# Reshaping a nanobody against a bacterial thiamine-binding domain

The target is a bacterial protein annotated as containing a thiamine-binding protein domain, and this sequence may be just one domain of it.

Target sequence: MLVLFSTFPVDKGESLSSEVARVIQLIDDSGLNYQTTAMGTLIEGEWDQVMALVKQCHMALRQSSRRVYTRLTIDDREGAKDQLTGKVASIETRLGKGIRK

Starting nanobody: EVQLVESGGGLVQPGGSLRLSCAASDYISSFDMIGWYRQAPGKGREFVAAILDGVDTEYADSVKGRFTISRDNSKNTVYLQMNSLRAEDTAVYYCAAFRGGGGFSLYWGQGTQVTVSS

In silico complex, binder last:
């Protein structure tokens, strides 16, 4: 399952950068495959694993913020595997260079 | 690189109005959030108002009913209409945009000064 994910606290001024870093750390600590894009973070994993991570990130922000805005797009296709590596590799082949992660 | 350019700041009397503009170098619909923060002398930046996912809005309690955020997609510009201005609204106003990519990209403009003084 491939998920495009973003989450942020709405009511944070100076602490916004630190809250964003906290979410990135939770994603990295999860051990799930993920890659950055201009449109959000792509996360690959099983349904329960990905949804548990999404909940953890959202609730971590919600502990210190009145409003958290979360976007989630799910592409769940039977038999699909290693979609992150394949999609990034295809882009890199066409451009002739690596994409920053 | 995303650039945000604020304009429309100035000196205004209490009870007056001012309209700030933020021109973006990328489509404003591509941001999860675009809006306004402010910083008074000796204080941290505080949230003022934002457009969320292009469709919803949020305001700080201190500005509700007085400030209105809006956008013009054809001009790629976000506006802050500030009415019934008070001395405590004096600050540098920053346009900010957030994109929830893997780095959770946060972009800031240079700021525009708003001074409310009699």
């Amino acid at each position: 399952m491939l998920v495009l994910f973003s989450t942020f606290p709405v009511d944070k001024g100076e602490s916004l950068s630190s809250e964003v870093a906290r979410v990135i750390q939770l994603i990295d600590d999860s051990g799930l495959n993920y890659q950055t894009t201009a449109m959000g973070t792509l996360i690959e994993g099983e349904w329960d694993q990905v949804m548990a991570l999404v909940k953890q990130c959202h609730m971590a922000l919600r502990q210190s913020s009145r409003r958290v805005y979360t976007r989630l797009t799910i592409d769940d296709r039977e038999g699909a595997k290693d979609q992150l590596t394949g999609k990034v590799a295809s882009i890199e082949t066409r451009l002739g260079k690596g994409i920053r992660k | 690189e995303v650039q945000l350019v604020e304009s429309g700041g100035g000196l205004v009397q209490p009870g007056g109005s001012l309209r700030l503009s933020c021109a973006a170098s990328d489509y404003i619909s591509s941001f999860d959030m675009i809006g306004w923060y402010r910083q008074a002398p000796g204080k941290g930046r505080e949230f003022v108002a934002a457009i969320l996912d292009g469709v919803d809005t949020e305001y700080a309690d201190s500005v509700k009913g007085r400030f209105t955020i809006s956008r013009d997609n054809s001009k790629n510009t976000v506006y802050l209409q500030m009415n019934s201005l008070r001395a405590e609204d004096t600050a540098v106003y920053y346009c900010a945009a957030f994109r929830g990519g893997g780095g959770f990209s946060l972009y800031w403009g240079q700021g525009t000064q708003v001074t409310v003084s009699s």

The site spans target strands (Phe5 to Pro9, Thr36, Thr37, Gly40, Thr41, Tyr69, Arg71), helical residues (Leu16, Ser17, Val20) and loops (Val10 to Glu14, Ala38, Arg66, Arg67).

All structures and binding effects here come from computation, not experiment. Each mutant is built on the best design so far, the incumbent, and compared with it. Substitutions are always in the nanobody, which is numbered sequentially rather than by an antibody scheme.

## Leu52Ile + Asp56Leu + Glu58Asp

This CDR2 mutant is predicted to bind better and becomes the incumbent. The starting design has no reliable pose, but now Ile52 rests against target Phe8, Val10 and Tyr69, and Leu56 against Tyr69. Asp58 lies against target Val10 and Arg67 and forms salt bridges with Arg66 and Arg67. Hydrophobic side chains meet a hydrophobic patch and an acid meets arginines, though no substitution can take sole credit.

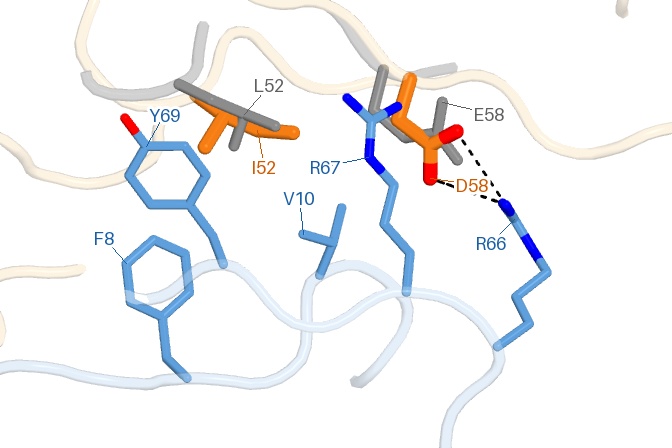
Leu52Ile and Glu58Asp beside target Phe8, Val10, Arg66, Arg67 and Tyr69, with old side chains gray, new ones orange and target residues blue. These views use one predicted model apiece and draw its polar contacts as dashes; the text goes by what most predictions agree on, which may be fewer bonds.

## Gly103Leu

Predicted affinity goes up, and Leu103 is carried forward. The CDR3 glycine only grazed target Thr36, and the leucine makes no lasting contact, so direct packing doesn't explain the gain. The effect may be indirect: the framework shifts, bringing binder Phe47 onto target Val10 and binder Arg45 onto Glu14.

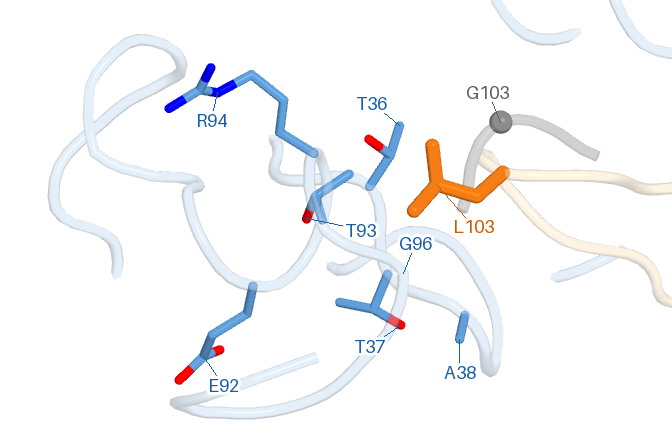
Gly103Leu near target Thr36, Thr37 and Ala38.

## Tyr59Asn

The model expects essentially unaltered binding, so the incumbent stays. Either residue at this CDR2 position hydrogen-bonds to target Arg66 through its own backbone, which probably makes the side chain unimportant here.

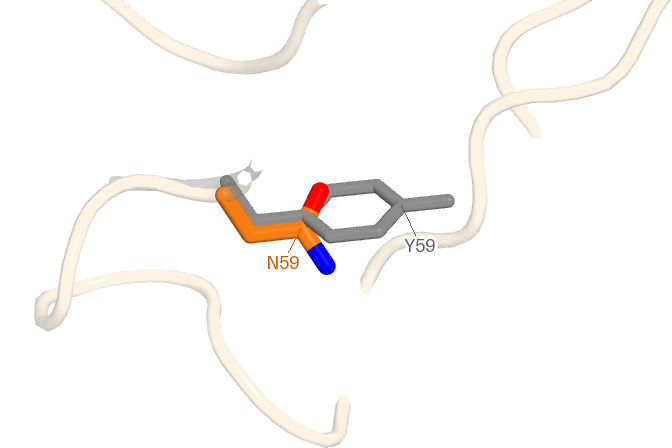
Tyr59Asn, with no target residue close enough to draw.

## Met33Tyr + Asp53Phe

This pair is thought to leave the binder much less able to bind, with no dependable pose. Met33 in CDR1 sat against target Phe8 and Val10, while Asp53 in CDR2 hydrogen-bonded to target Tyr69 and paired with Arg71. Phenylalanine can do neither of Asp53's polar jobs, and a rigid tyrosine may not fit where methionine did.

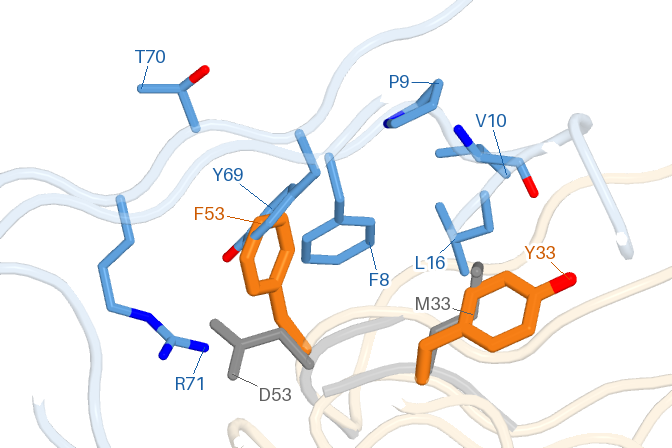
Asp53Phe and Met33Tyr laid onto the incumbent's pose, near target Phe8, Val10, Tyr69 and Arg71.

## Asp58Glu + Gly102Leu + Leu103Gly

Computed affinity goes down. Glu58 keeps the salt bridge to target Arg67 but loses Arg66, which binder Asp61 picks up. In CDR3, Leu102 settles on target Thr36 and bonds backbone to backbone with Thr37, while Gly103 makes no steady contact. The additions apparently cannot offset the longer acid, the loss of Leu103, or both.

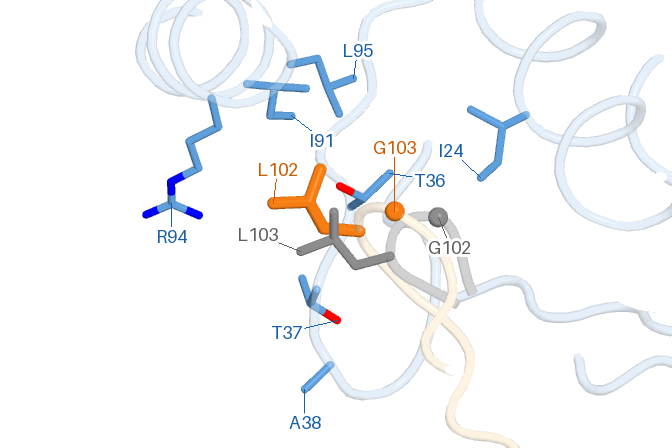
Gly102Leu and Leu103Gly near target Ile24, Thr36, Thr37 and Ala38.

## Ile52Gln + Asp58Lys + Leu106Asn

The model expects greatly diminished binding and finds no convincing pose. Polar amides replace Ile52, which covered target Phe8, Val10 and Tyr69, and CDR3's Leu106, which touched target Leu16. Lys58 puts a positive charge where an acid faced the target's arginines. Any of these could be costly.

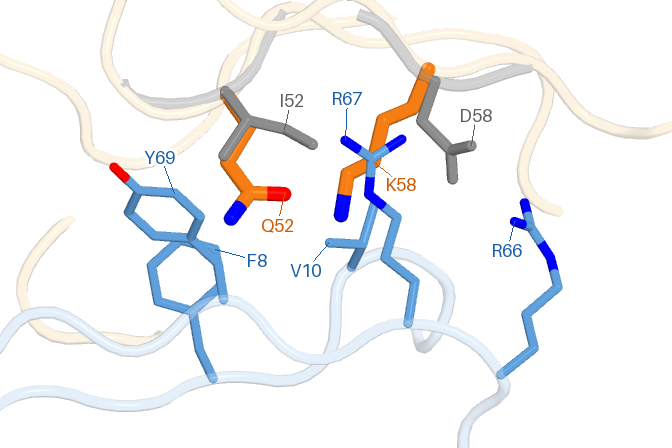
Ile52Gln and Asp58Lys laid onto the incumbent's pose, near target Phe8, Val10, Arg66, Arg67 and Tyr69.

## Leu103His

This mutant is predicted to bind about as well, and Leu103 stays. Unlike the leucine, His103 hydrogen-bonds to target Thr36 and leans on Thr36 and Thr37. The extra contacts bring no clear benefit, perhaps because these polar groups are just as well served by water.

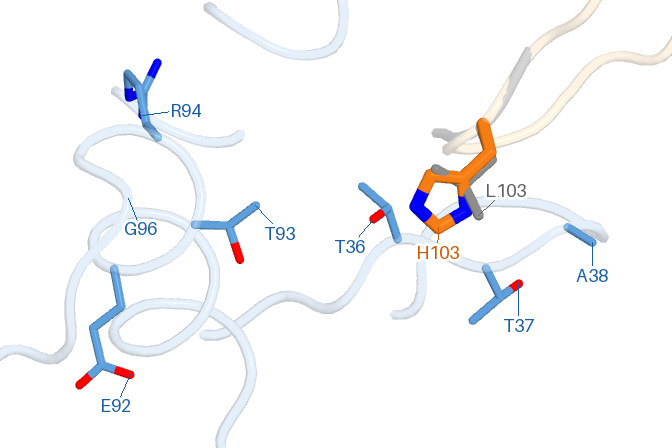
Leu103His near target Thr36, Thr37 and Ala38.

## Gly100Leu + Gly101Ser

Modelled affinity holds steady, leaving the incumbent in place. Both CDR3 glycines merely brushed target Gly40. Leu100 reaches target Ser6 and Val20, while Ser101 skims Thr37 and Ala38. Framework contacts with target Val10 and Glu14 are lost, which may cancel the new packing.

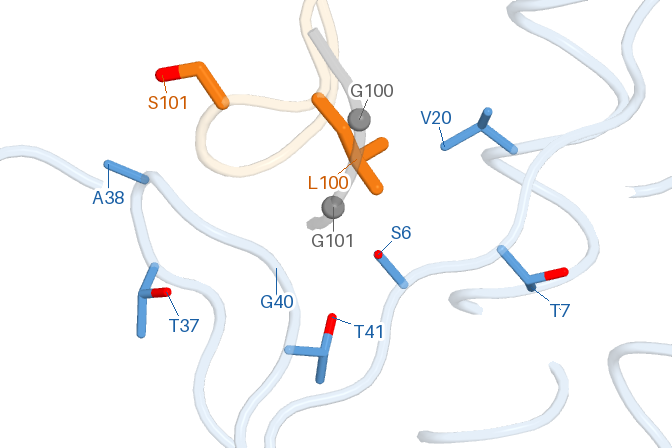
Gly100Leu and Gly101Ser near target Ser6, Val20, Thr37, Ala38 and Gly40.

## Tyr59Asp + Phe98Asp

Expected binding falls sharply, and the pose becomes unreliable. Phe98 in CDR3 lay against target Phe8, Leu16 and Val20, a greasy surface ill suited to a carboxylate. It is the likelier culprit, since position 59 bonded through its backbone and tolerated asparagine, although a charge there is not tested alone.

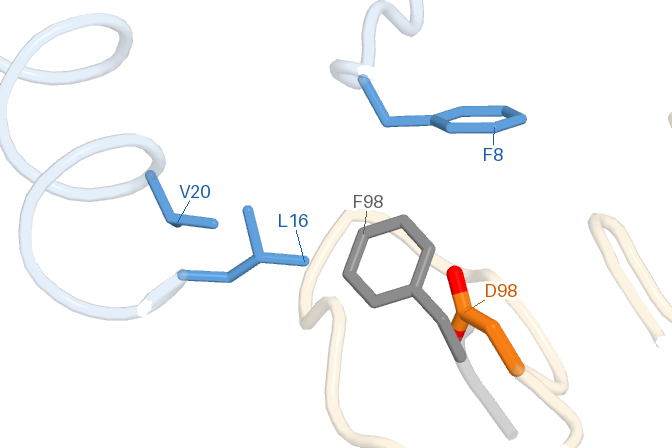
Phe98Asp beside target Phe8, Leu16 and Val20.

## Asp58Glu + Gly100Leu + Leu103Gly

This combination is predicted to leave the binder less able to bind. Glu58 again keeps target Arg67 but not Arg66. Leu100 meets target Ser6 and Val20, Gly103 makes only glancing contact, and binder Phe47 and Leu106 leave target Val10 and Leu16. Asp58Glu and Leu103Gly once more arrive together, so their costs cannot be separated.

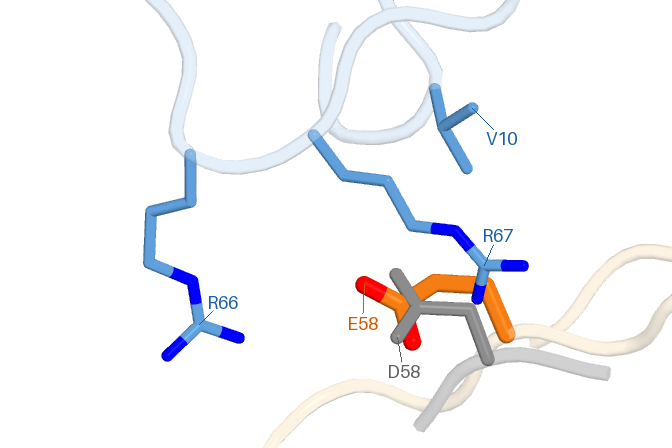
Asp58Glu beside target Val10, Arg66 and Arg67.

## Ile52Val + Leu103Phe + Phe104Leu

Predicted affinity drops. Val52 touches the same target residues as isoleucine, Phe8, Val10 and Tyr69, but with one carbon fewer. Phe103 finds target Ala38, while Leu104 keeps Val20 and gives up the phenylalanine's contact with Ser17. Looser packing at 52 or 104 is a plausible cause.

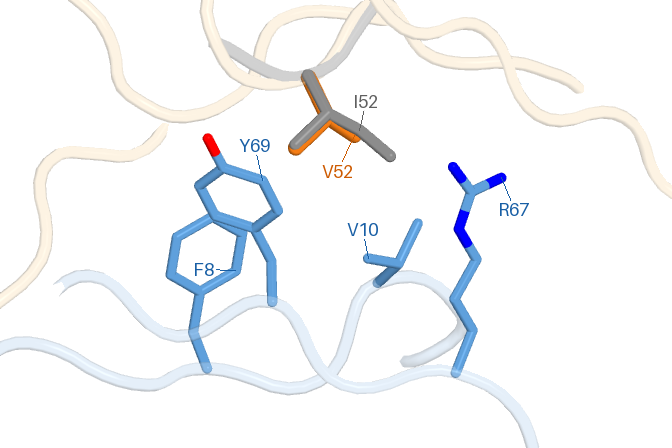
Ile52Val near target Phe8, Val10, Arg67 and Tyr69.

## Leu56Ile + Asp58Asn + Gly100Gln

The model expects diminished binding. Ile56 still rests on target Tyr69, and Gln100 adds packing on Ser6 and Val20 and a hydrogen bond to the Thr7 backbone. Neutral Asn58 hydrogen-bonds to target Arg67 but loses the salt bridges and the Val10 contact. The missing charge may outweigh what glutamine adds.

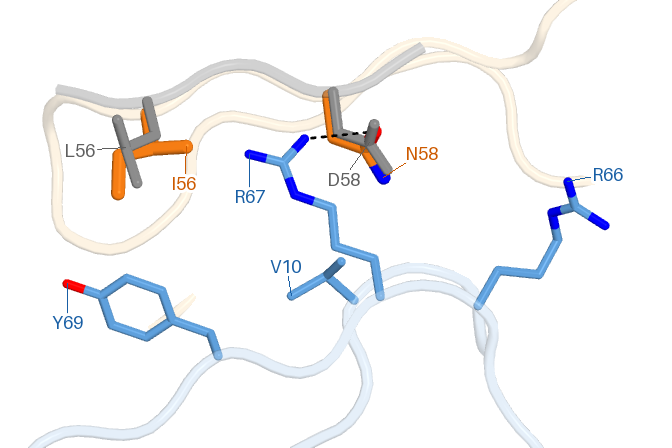
Asp58Asn and Leu56Ile near target Val10, Arg66, Arg67 and Tyr69.

## Gly100Ala + Phe104Gly

This mutant is predicted to bind far better and becomes the incumbent. Ala100 sets its methyl against target Phe8, which neither leucine nor glutamine contacted from here. Gly104 gives up most of the phenylalanine's hold on target Ser17 and Val20, while binder Met33 gains Leu16 and binder Leu106 gains Glu14. CDR3 may be settling into a better fit, but neither substitution is isolated.

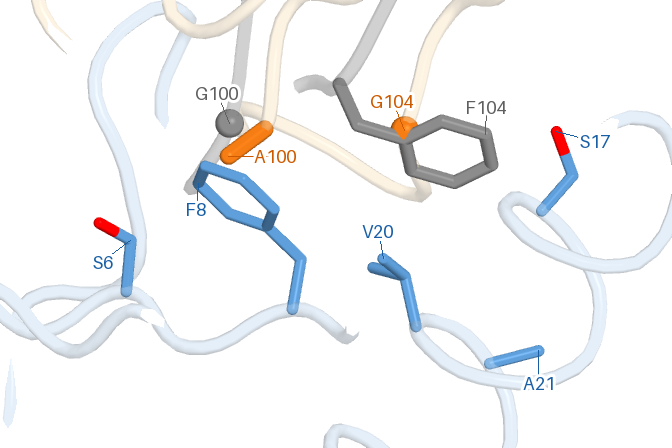
Phe104Gly and Gly100Ala near target Ser6, Phe8, Ser17 and Val20.

## Gly54Asn + Gly104Tyr

Computed affinity declines. Position 54 in CDR2 has no steady contact before or after. Tyr104 rests on target Val20, but the recent Met33 and Leu106 contacts vanish, as does binder Tyr37's hydrogen bond to the target Gly13 backbone. The ring may fit poorly in this setting, or CDR2 may need glycine's flexibility.

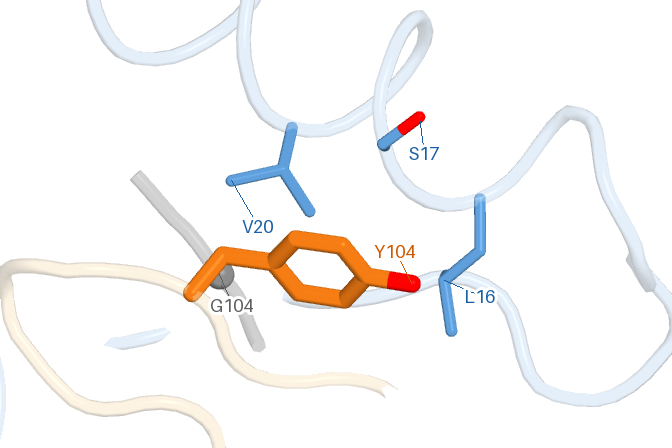
Gly104Tyr beside target Leu16, Ser17 and Val20.

## Asp58Tyr

The model expects much weaker binding. Tyr58 still lies against target Val10 and Arg67 but cannot form the aspartate's salt bridges, and a new pairing of binder Asp61 with target Arg66 does not compensate. As a lone substitution, this is the clearest evidence that position 58 needs its small acid rather than packing alone.

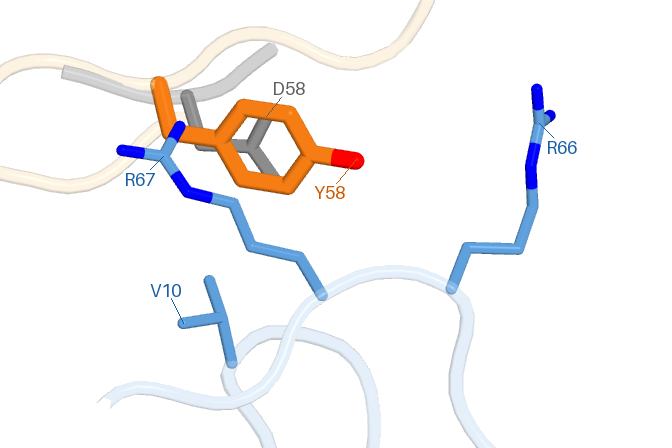
Asp58Tyr beside target Val10, Arg66 and Arg67.

## Ser30Asn + Tyr59Gln + Gly101Ile

These substitutions are thought to leave the binder less able to bind. Position 30 in CDR1 stays out of steady contact, and 59 still only grazes target Arg66. Gly101 skimmed target Thr37 to Gly40, whereas Ile101 presses on Ala38, and binder Gly102 loses its backbone bond with Thr37. The branched side chain may pull the loop off that strand.

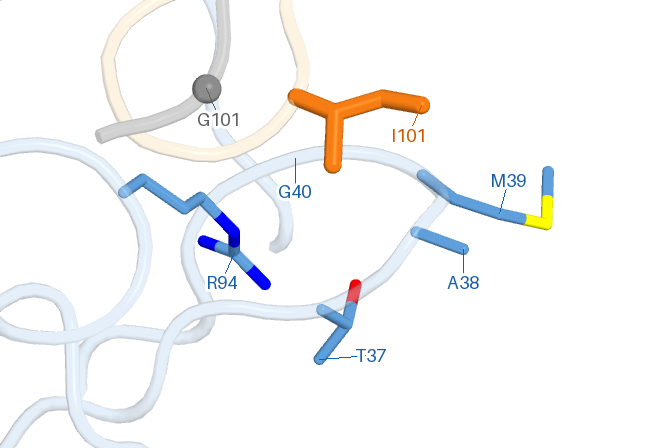
Gly101Ile near target Thr37, Ala38, Met39 and Gly40.

## Arg99Ser + Gly104Tyr + Leu106Asp

Predicted affinity rises, making this CDR3 mutant the incumbent. Tyr104 now spreads across target Leu16, Ser17 and Val20. Neither arginine nor serine at 99 has a lasting contact, and Asp106 drops the leucine's contact with target Glu14. Binder Phe98 moves from target Phe8 toward Gly13, and binder Ala100 gains Leu16. The substitutions at 99 and 106 may reshape the loop so that tyrosine sits better than it did alongside Asn54.

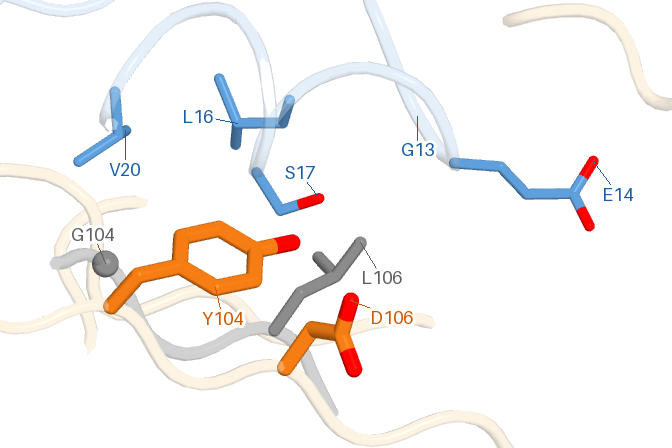
Gly104Tyr and Leu106Asp near target Gly13, Glu14, Leu16, Ser17 and Val20.

## Asp53Ala + Leu56Tyr + Leu103Ala

Expected binding is greatly diminished. Ala53 still touches target Tyr69 but loses the hydrogen bond to it and the salt bridge with Arg71. Tyr56 rests on Tyr69 as leucine did. Leu103 has by now come to lie along target Thr36, Thr37 and Ala38, bonding to the Thr37 backbone, and Ala103 keeps none of this. The losses at 53 and 103 are both plausible causes.

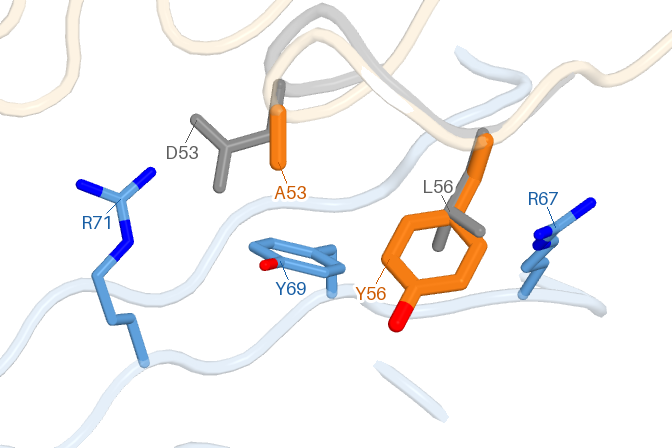
Asp53Ala and Leu56Tyr near target Arg67, Tyr69 and Arg71.

## Tyr104Gly

This reversal is predicted to leave the binder far less able to bind. Glycine only brushes target Ser17 and Val20 and leaves Leu16, while binder Tyr37 and Phe98 lose target Gly13 and binder Ala100 loses Leu16. The ring seems to support its neighbors as well as cover the helix. Since Gly104 was part of an earlier large gain, the preference here appears to depend on the rest of CDR3.

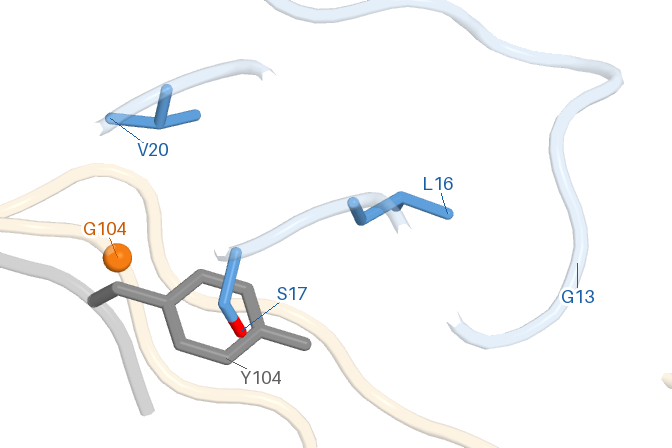
Tyr104Gly near target Gly13, Leu16, Ser17 and Val20.

## The final design

The best design overall carries Leu52Ile + Asp56Leu + Glu58Asp + Arg99Ser + Gly100Ala + Gly103Leu + Phe104Tyr + Leu106Asp. It is predicted to bind far better than the start, with a confidently modelled interface.

Final sequence: EVQLVESGGGLVQPGGSLRLSCAASDYISSFDMIGWYRQAPGKGREFVAAIIDGVLTDYADSVKGRFTISRDNSKNTVYLQMNSLRAEDTAVYYCAAFSAGGLYSDYWGQGTQVTVSS

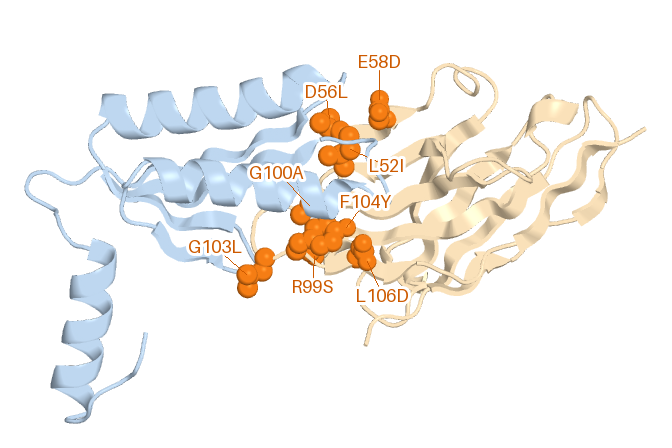
The final complex, with the target pale blue, the binder pale orange and side chains that differ from the start as orange spheres.

## What this target wants from a binder

The predictions favor hydrophobic cover for target Phe8, Val10 and Tyr69, supplied by binder Met33, Phe47, Ile52 and Leu56. Around that patch they favor short acids: binder Asp58 facing target Arg66 and Arg67, and Asp53 facing Tyr69 and Arg71, with Asp32 also pairing with Arg71.

In CDR3, they favor aromatic Phe98 and small Ala100 near target Leu16, glycine at 101, and Leu103 along target Thr36 to Ala38. Tyr104 suits the target helix in the loop that also has Ser99 and Asp106. From the framework, binder Tyr37 and Trp108 meet the target loop around Gly13.

The modelled results argue against replacing either CDR2 aspartate, putting polar or charged groups at 52 or 98, adding bulk at 33 or 101, and shrinking 103 or the final Tyr104. Only the warnings about 58 and 104 are backed by lone substitutions that lower predicted binding, so the others are more tentative. Extra contacts do not by themselves predict tighter binding, and each CDR3 side chain is best judged together with its neighbors.